The target was an mRNA interferase from unclassified Mycoplasmatales, or possibly one domain of it. Its binding site combined the N-terminal segment, a nearby helical patch and a stretch toward the C-terminus, and it was paired with a 90-residue minibinder.

Target sequence: MTEKLIRRGEVFWVDLPDSKGRELKEIHPCLVISNDRQNLFSPLITVMPITSLKAGDKIFPFQIFIQLKKESVILVDQIQTIDREKFLDRIAKVSEEIMEKVEKSLHITLSLKN

Starting binder sequence: MKIDLIAKLPGSSKELPFVLKGRAAEIFLALAAEPEEPGGDTVDFFEKKLNERGLDKNSPDYKELQKIFDEIKKMKKDGEDVDLDYKIEN

The two are predicted to dock like this:
């Protein structure tokens, strides 16, 4: 069985577990943030979910705007580790500028030092 | 080592299968472990990393990998980026 090549900075459709347990699994866009050595050799990939902005929504300081098919935000504080078999199609690749914003926001979110 | 590699275009039935064996397979795996440069083309990334290794362009391993990259480039149009699927067998 072949594996998808999954790389840091790519956005995939991912079959995320439902928090309520009863509902149908939900497919969400997710940004891959794990390093590529892990992505190649581990069954587990670390991601941040991406959600659409609705009319009237505000972008919180820990959210990072990204333009996909719709205006969206990366939820830096909702880090998840997902089995690679839950990964579906690749949607996009983010720019270096976006990844730098993600990294800065992650340092703040996790209280990391330089 | 043997790697079955499949290059695919999103939203298309086009697929190109490749088989890498021996040292060429080991080199490909090492390239795939290199940190991605965000926003870049997949094949361009692999070519860049291959060239950074300083292999003789006449070596069989370089030629085999470069031929695969060239074939993948021919399957796609400007603005498209391939998906790669792989299977590693020892």
């Amino acid at each position: 069985m072949t594996e998808k090549l999954i790389r840091r900075g790519e956005v995939f459709w991912v079959d995320l577990p439902d928090s309520k347990g009863r509902e149908l699994k939900e497919i969400h866009p997710c940004l891959v943030i794990s390093n590529d050595r892990q992505n190649l050799f581990s069954p587990l990939i670390t991601v941040m979910p991406i959600t659409s902005l609705k009319a009237g929504d505000k972008i919180f300081p820990f959210q990072i705007f990204i333009q996909l098919k719709k205006e969206s935000v990366i939820l830096v504080d909702q880090i998840q580790t997902i089995d690679r078999e839950k990964f579906l199609d690749r949607i996009a690749k983010v720019s270096e500028e976006i990844m730098e914003k993600v990294e800065k926001s992650l340092h703040i979110t996790l209280s990391l030092k330089n | 080592m043997k790697i079955d590699l499949i290059a695919k275009l999103p939203g298309s039935s086009k697929e190109l299968p490749f088989v890498l064996k021996g040292r060429a397979a080991e080199i490909f795996l090492a390239l795939a472990a290199e940190p991605e440069e965000p926003g870049g083309d997949t094949v361009d990334f692999f070519e860049k990393k291959l060239n950074e290794r300083g292999l003789d362009k006449n070596s069989p391993d370089y030629k085999e990998l470069q031929k695969i990259f060239d074939e993948i480039k021919k399957m796609k149009k400007d603005g498209e980026d391939v998906d790669l699927d792989y299977k590693i067998e020892n």

On the target, the site comprised Met1 to Leu5, Arg7 and Arg8; the helical residues Asp36, Arg37, Asn39, Leu40, Phe41 and Arg84; and Arg90, Lys93 to Glu96 and Met99. All structures and effects described here were computed, with no laboratory measurement behind them. Mutations refer to the binder, and each variant was made from and compared with the parent, the best design up to that point.

The p.Leu29Arg variant showed a large predicted loss. Leu29, in the binder's first helix, had rested against target Leu40 and Phe41, whereas with arginine no reliable complex could be modelled. A charged group was probably a poor match for this nonpolar patch.

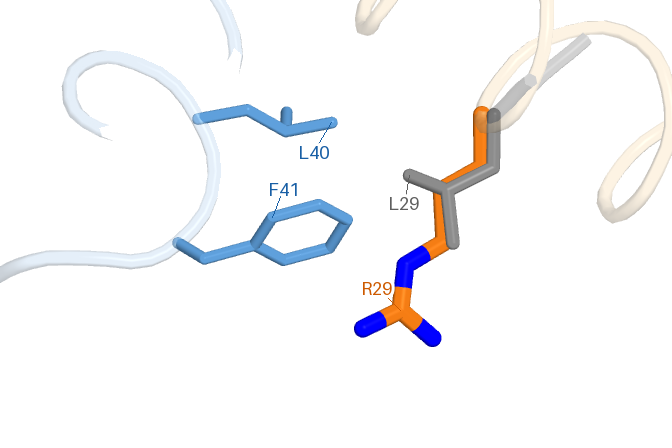
Close-up of p.Leu29Arg with target Leu40 and Phe41, showing the old side chain in gray, the new one in orange and target residues in blue. Dashes in these pictures mark polar contacts in a single prediction; the text follows the consensus of the predictions, so the two can differ.

With p.Gly40Met/p.Asp85Tyr, predicted affinity rose. Binder loop residue 40 kept its backbone hydrogen bond to target Lys93. In the third strand, Asp85 had lain against target Glu3, and tyrosine reached Lys4 as well, although binder Tyr86 lost its packing on Lys4 and binder Lys87 its packing on Thr2. Removing an acid beside Glu3 or making the loop less flexible could have helped, but the effects were not separated. This variant became the parent.

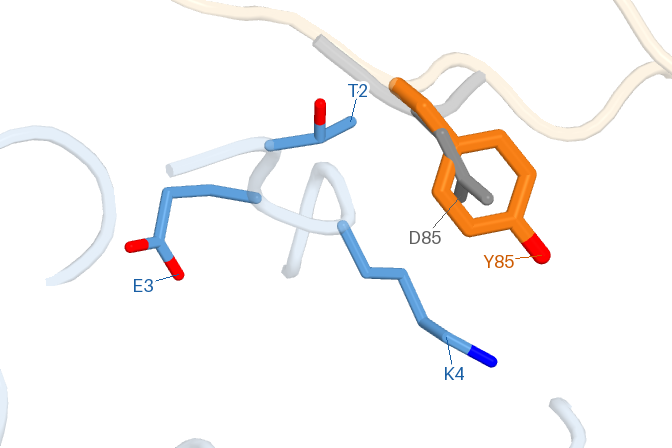
Close-up of p.Asp85Tyr with target Thr2, Glu3 and Lys4.

For p.Tyr86His, the predicted effect was strongly negative. Tyr86, in the third strand, had packed against target Glu3, Leu5 and Leu40 and hydrogen-bonded to Arg84 and the Leu40 backbone. Histidine retained only the backbone pairing with Glu3 and the contact with Leu5, while binder Lys87 regained Thr2. The smaller ring apparently could not span the distance to the target's helices.

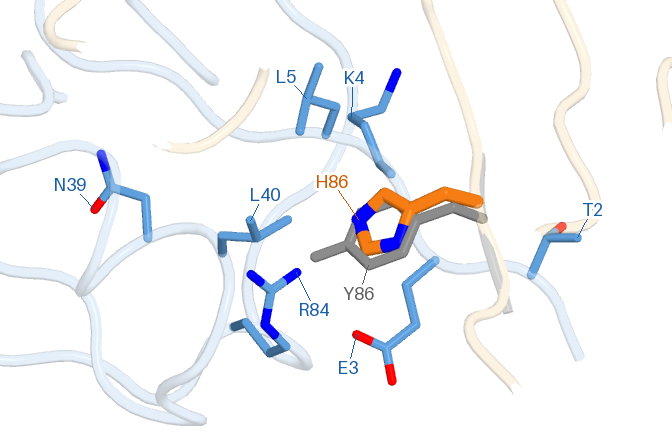
Close-up of p.Tyr86His with target Thr2 to Leu5, Asn39, Leu40 and Arg84.

The p.Ala33Leu/p.Leu84Lys variant underperformed in silico by a wide margin. Ala33, in the first helix, had only grazed target Asp36, Arg37 and Leu40, while Leu84, in the third strand, had met target Leu5 through both backbone hydrogen bonding and packing. The variant's placement on the target was too uncertain to assign contacts. Lysine beside a leucine, on a face rich in basic residues, was a plausible cause, though this pair alone could not establish it.

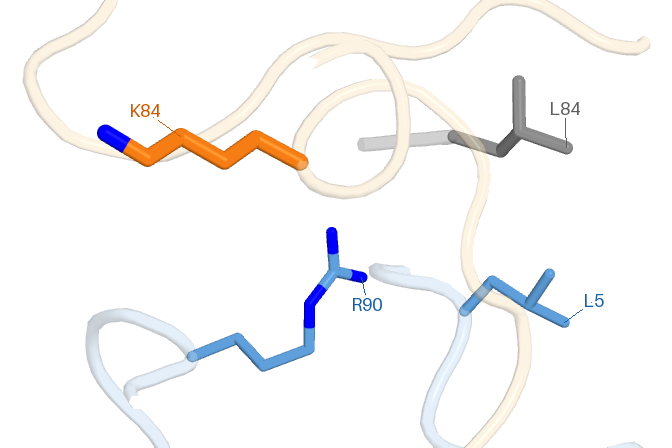
Close-up of p.Leu84Lys, laid onto the parent's pose, with target Leu5 and Arg90.

Predicted affinity fell sharply with p.Ala32Glu/p.Asp83Leu. Ala32, in the first helix, had touched target Leu40 and hydrogen-bonded through its backbone to Arg7; Asp83, in the third strand, had formed a salt bridge with target Arg90. No dependable binding mode emerged for the variant. Placing a charge against Leu40, removing the partner of Arg90, or both could have been responsible.

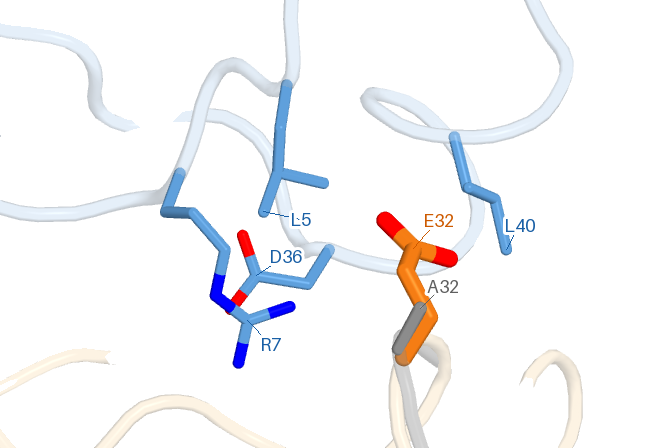
Close-up of p.Ala32Glu, laid onto the parent's pose, with target Leu5, Arg7, Asp36 and Leu40.

The p.Glu36Ser mutation gave a predicted gain. In the parent, this binder loop glutamate had packed on target Arg7 and made a backbone hydrogen bond to target Asp36, with the two acids close together. Serine preserved those contacts and added a side-chain hydrogen bond to Asp36. A likely repulsion had thus been exchanged for a favorable polar interaction, and the variant was carried forward as the parent.

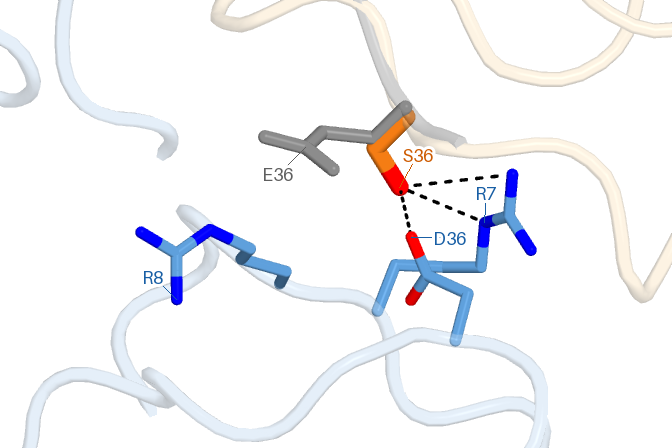
Close-up of p.Glu36Ser with target Arg7, Arg8 and Asp36.

The p.Phe45Val variant underperformed in silico. Phe45, in the second helix, had lain against target Arg7, which valine scarcely reached. The bonds from binder Thr42 to target Lys93 and from binder Asp81 and Val82 to target Arg90 also disappeared. Binder Asp41 gained a salt bridge with Lys93, but Asp81 came near target Glu10. Aromatic rings pack well against arginine, and this one may also have held the surrounding contacts in place.

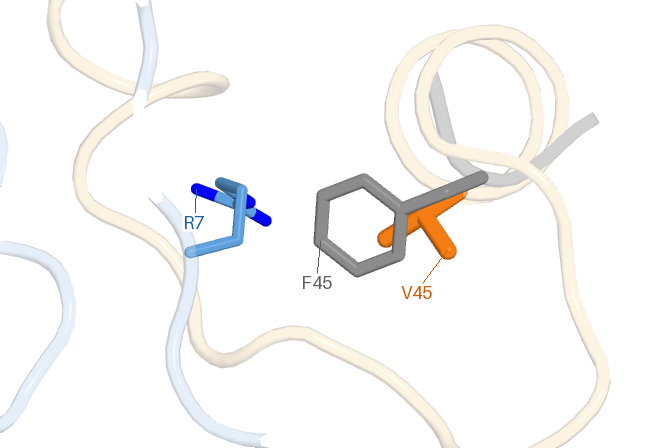
Close-up of p.Phe45Val with target Arg7.

For p.Thr42Glu, the result was a large predicted loss. Thr42, in the second helix, had hydrogen-bonded to target Lys93. Glutamate formed salt bridges with Arg7 and Lys93 but also approached target Glu10. Repulsion from that acid, or the cost of fitting a longer charged side chain into the interface, may have outweighed the new ion pairs.

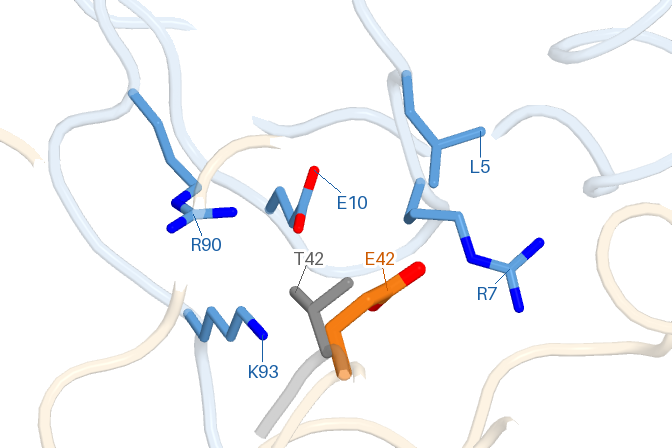
Close-up of p.Thr42Glu with target Leu5, Arg7, Glu10, Arg90 and Lys93.

With p.Lys77Gly, predicted affinity was essentially unchanged. Neither residue at this binder loop position made a persistent contact with the target, consistent with a side chain that contributed little to the interface. The parent was retained.

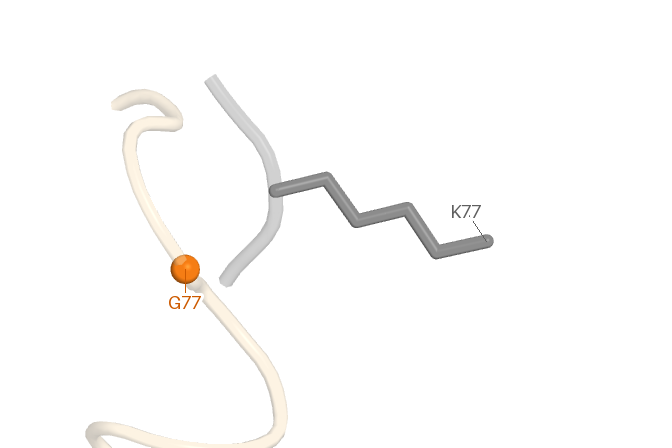
Close-up of p.Lys77Gly, with no target residue near enough to be drawn.

The p.Ala33Leu mutation, on its own, had a neutral predicted effect. Where alanine had merely brushed the target, leucine packed against Arg37, Leu40 and Phe41, and binder Tyr86 regained target Lys4. The added contact brought no evident benefit and the mutation was not kept. Its tolerance did point to p.Leu84Lys as the likely source of the earlier paired loss, although the parent had since changed at position 36.

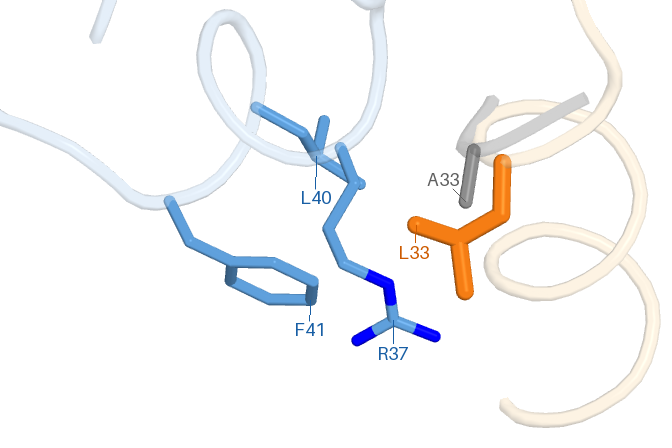
Close-up of p.Ala33Leu with target Arg37, Leu40 and Phe41.

The p.Tyr86Ser variant fell far below the parent in predicted affinity. Serine kept the backbone pairing with target Glu3 but none of tyrosine's packing or its hydrogen bonds to Leu40 and Arg84. Binder Phe46 also lost target Leu5, while binder Lys87 gained Thr2. Together with the histidine result, this suggested that the site needed a long aromatic side chain with a polar tip, and that a hydroxyl alone was insufficient.

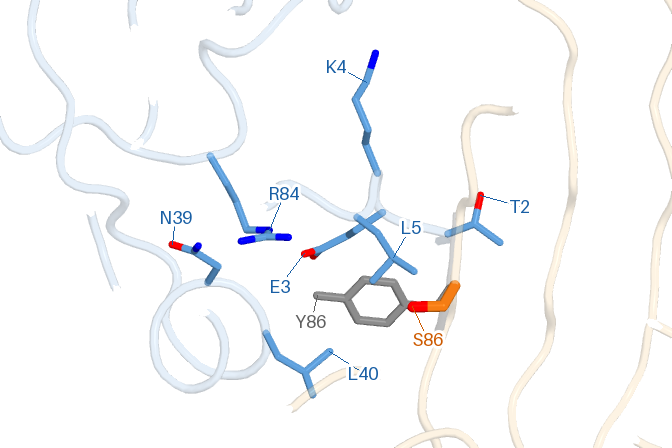
Close-up of p.Tyr86Ser with target Thr2 to Leu5, Asn39, Leu40 and Arg84.

The effect predicted for p.Ile88Asp was strongly negative. Neither isoleucine nor aspartate at this third-strand position contacted the target consistently, so direct contacts did not explain the result. Binder Tyr86 did lose its hydrogen bond to target Arg84. Because isoleucine favors strands and aspartate does not, the mutation may have disturbed the structure that positioned the tyrosine.

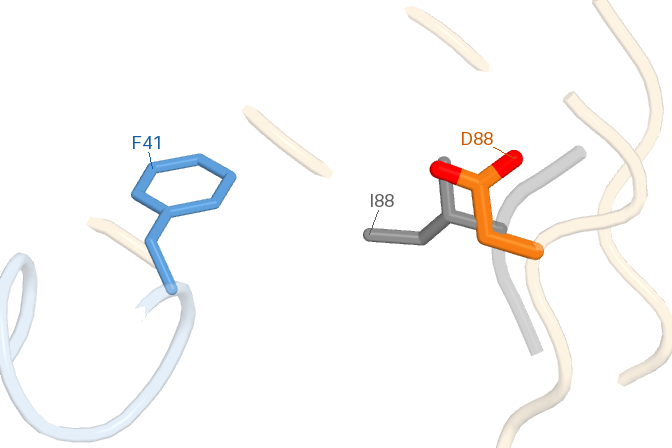
Close-up of p.Ile88Asp with target Phe41.

The p.Lys2Arg/p.Tyr85Asp variant performed on a par with the parent in silico. Binder position 2, in the first strand, had no lasting target contact with either residue. Tyr85 had by now been lying along target Thr2, Glu3 and Lys4 and hydrogen-bonding to Lys4; aspartate kept only Thr2, while binder Tyr86 picked up Lys4. Tyr85 therefore appeared dispensable in this background, which cautioned against crediting it with the earlier gain. Neither mutation was adopted.

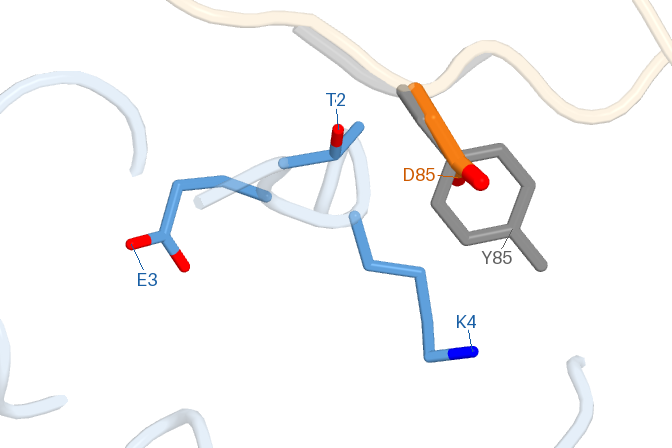
Close-up of p.Tyr85Asp with target Thr2, Glu3 and Lys4.

Combining p.Leu29Tyr/p.Gly39Asp produced a large predicted loss. Tyr29 still packed on target Leu40 and Phe41. In the binder loop, Gly39 had made a backbone-to-backbone hydrogen bond with target Val94; aspartate instead touched Ser95 and bonded to the backbone of Glu96, close to that residue's negative charge. Binder Pro38 shifted from target Glu96 and Met99 to Gly9. The rearranged loop made p.Gly39Asp the likelier cause, but a contribution from Tyr29 was not excluded.

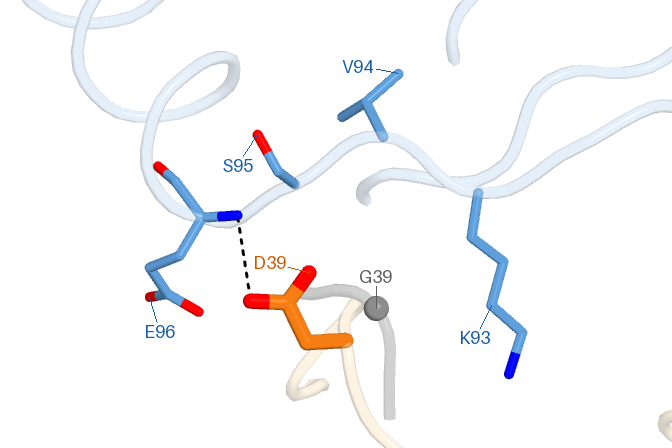
Close-up of p.Gly39Asp with target Lys93, Val94, Ser95 and Glu96.

For p.Ala32Leu, no appreciable change was predicted. Leucine kept alanine's backbone hydrogen bond to target Arg7 and its packing on Leu40. Binder Leu29 lost contact with Leu40, and binder Phe46 replaced Phe45 against Arg7. The extra nonpolar bulk seemed to redistribute the packing without improving it, and the parent stood.

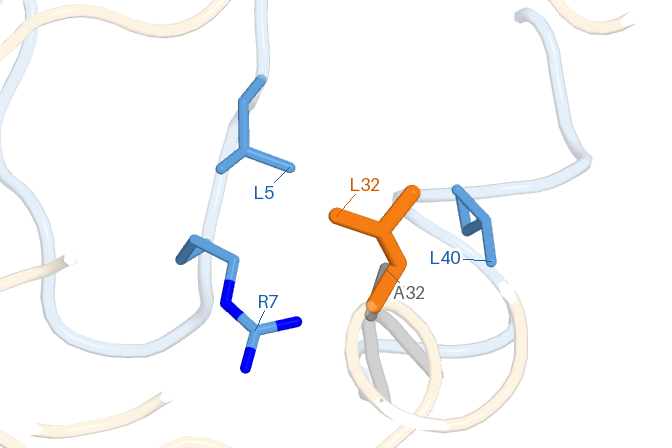
Close-up of p.Ala32Leu with target Leu5, Arg7 and Leu40.

With p.Met40Gln/p.Phe45Arg, predicted affinity fell. Gln40 maintained the backbone hydrogen bond to target Lys93, but Arg45 put a positive charge beside target Arg7 where the aromatic ring had packed, and binder Thr42 lost its bond to Lys93. The resemblance to p.Phe45Val implicated the loss of phenylalanine, although the effect of glutamine was not isolated.

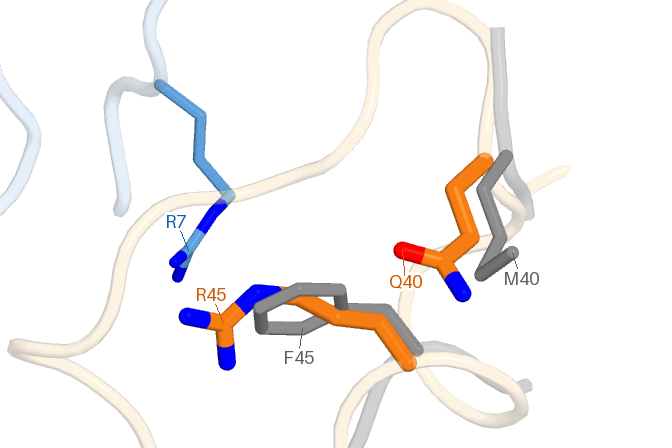
Close-up of p.Met40Gln/p.Phe45Arg with target Arg7.

The p.Asp81Glu variant roughly matched the parent in silico. Asp81, in a binder loop, had formed salt bridges with target Arg90 and Lys93. Glutamate kept the Lys93 bridge, met Arg90 through packing and a backbone hydrogen bond, and came near target Glu10. Elsewhere, binder Tyr86 and Ile88 gained target Lys4 and Phe41, respectively, while binder Phe45 lost Arg7 and Val82 lost its bond to Arg90. These changes may have offset one another, and the mutation was not retained.

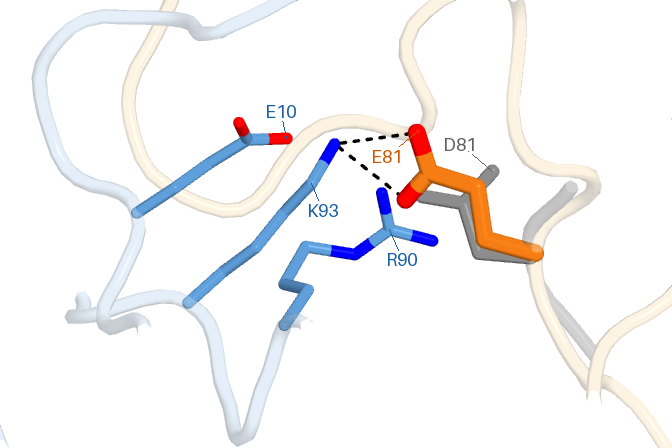
Close-up of p.Asp81Glu with target Glu10, Arg90 and Lys93.

The best design overall was p.Glu36Ser/p.Gly40Met/p.Asp85Tyr, which showed a large predicted gain over the starting binder and a confidently modelled interface.

Final binder sequence: MKIDLIAKLPGSSKELPFVLKGRAAEIFLALAAEPSEPGMDTVDFFEKKLNERGLDKNSPDYKELQKIFDEIKKMKKDGEDVDLYYKIEN

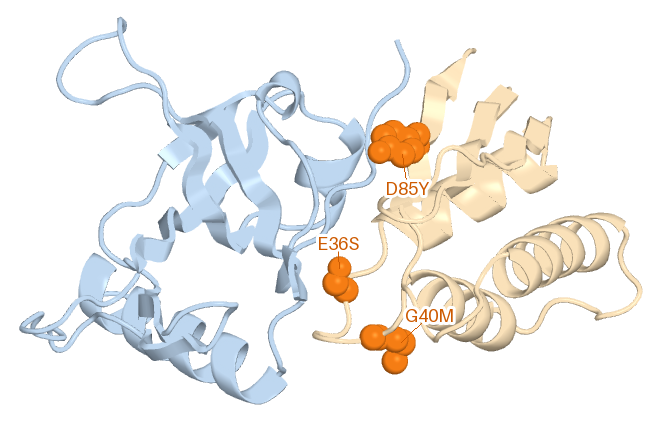
The whole final complex, with the target in pale blue, the binder in pale orange and the side chains that differ from the start as orange spheres.

Taken together, the predictions favored a binder strand paired with the target's N-terminal segment, with a nonpolar residue at position 84 against target Leu5 and tyrosine at 86 reaching to target Leu40 and Arg84. Isoleucine at 88 appeared to support that arrangement. The target's Leu40 and Phe41 patch was suited by leucine at binder position 29, with alanine or leucine tolerated at 32 and 33. Target Arg7 was best served by phenylalanine at 45, and target Asp36 by a small, neutral hydrogen-bonding residue at binder position 36.

Around target Arg90 and Lys93, the favored design kept acids at 81 and 83 and a neutral threonine at 42, while Pro38 and Gly39 fitted the stretch from target Val94 to Met99. Met40 and Tyr85 were favored as a pair, with their separate contributions unresolved. The predictions argued against charges on the nonpolar contacts, smaller side chains at 45 or 86, and added like charges beside target Arg7, Glu10, Asp36 or Glu96, even where new salt bridges came with them.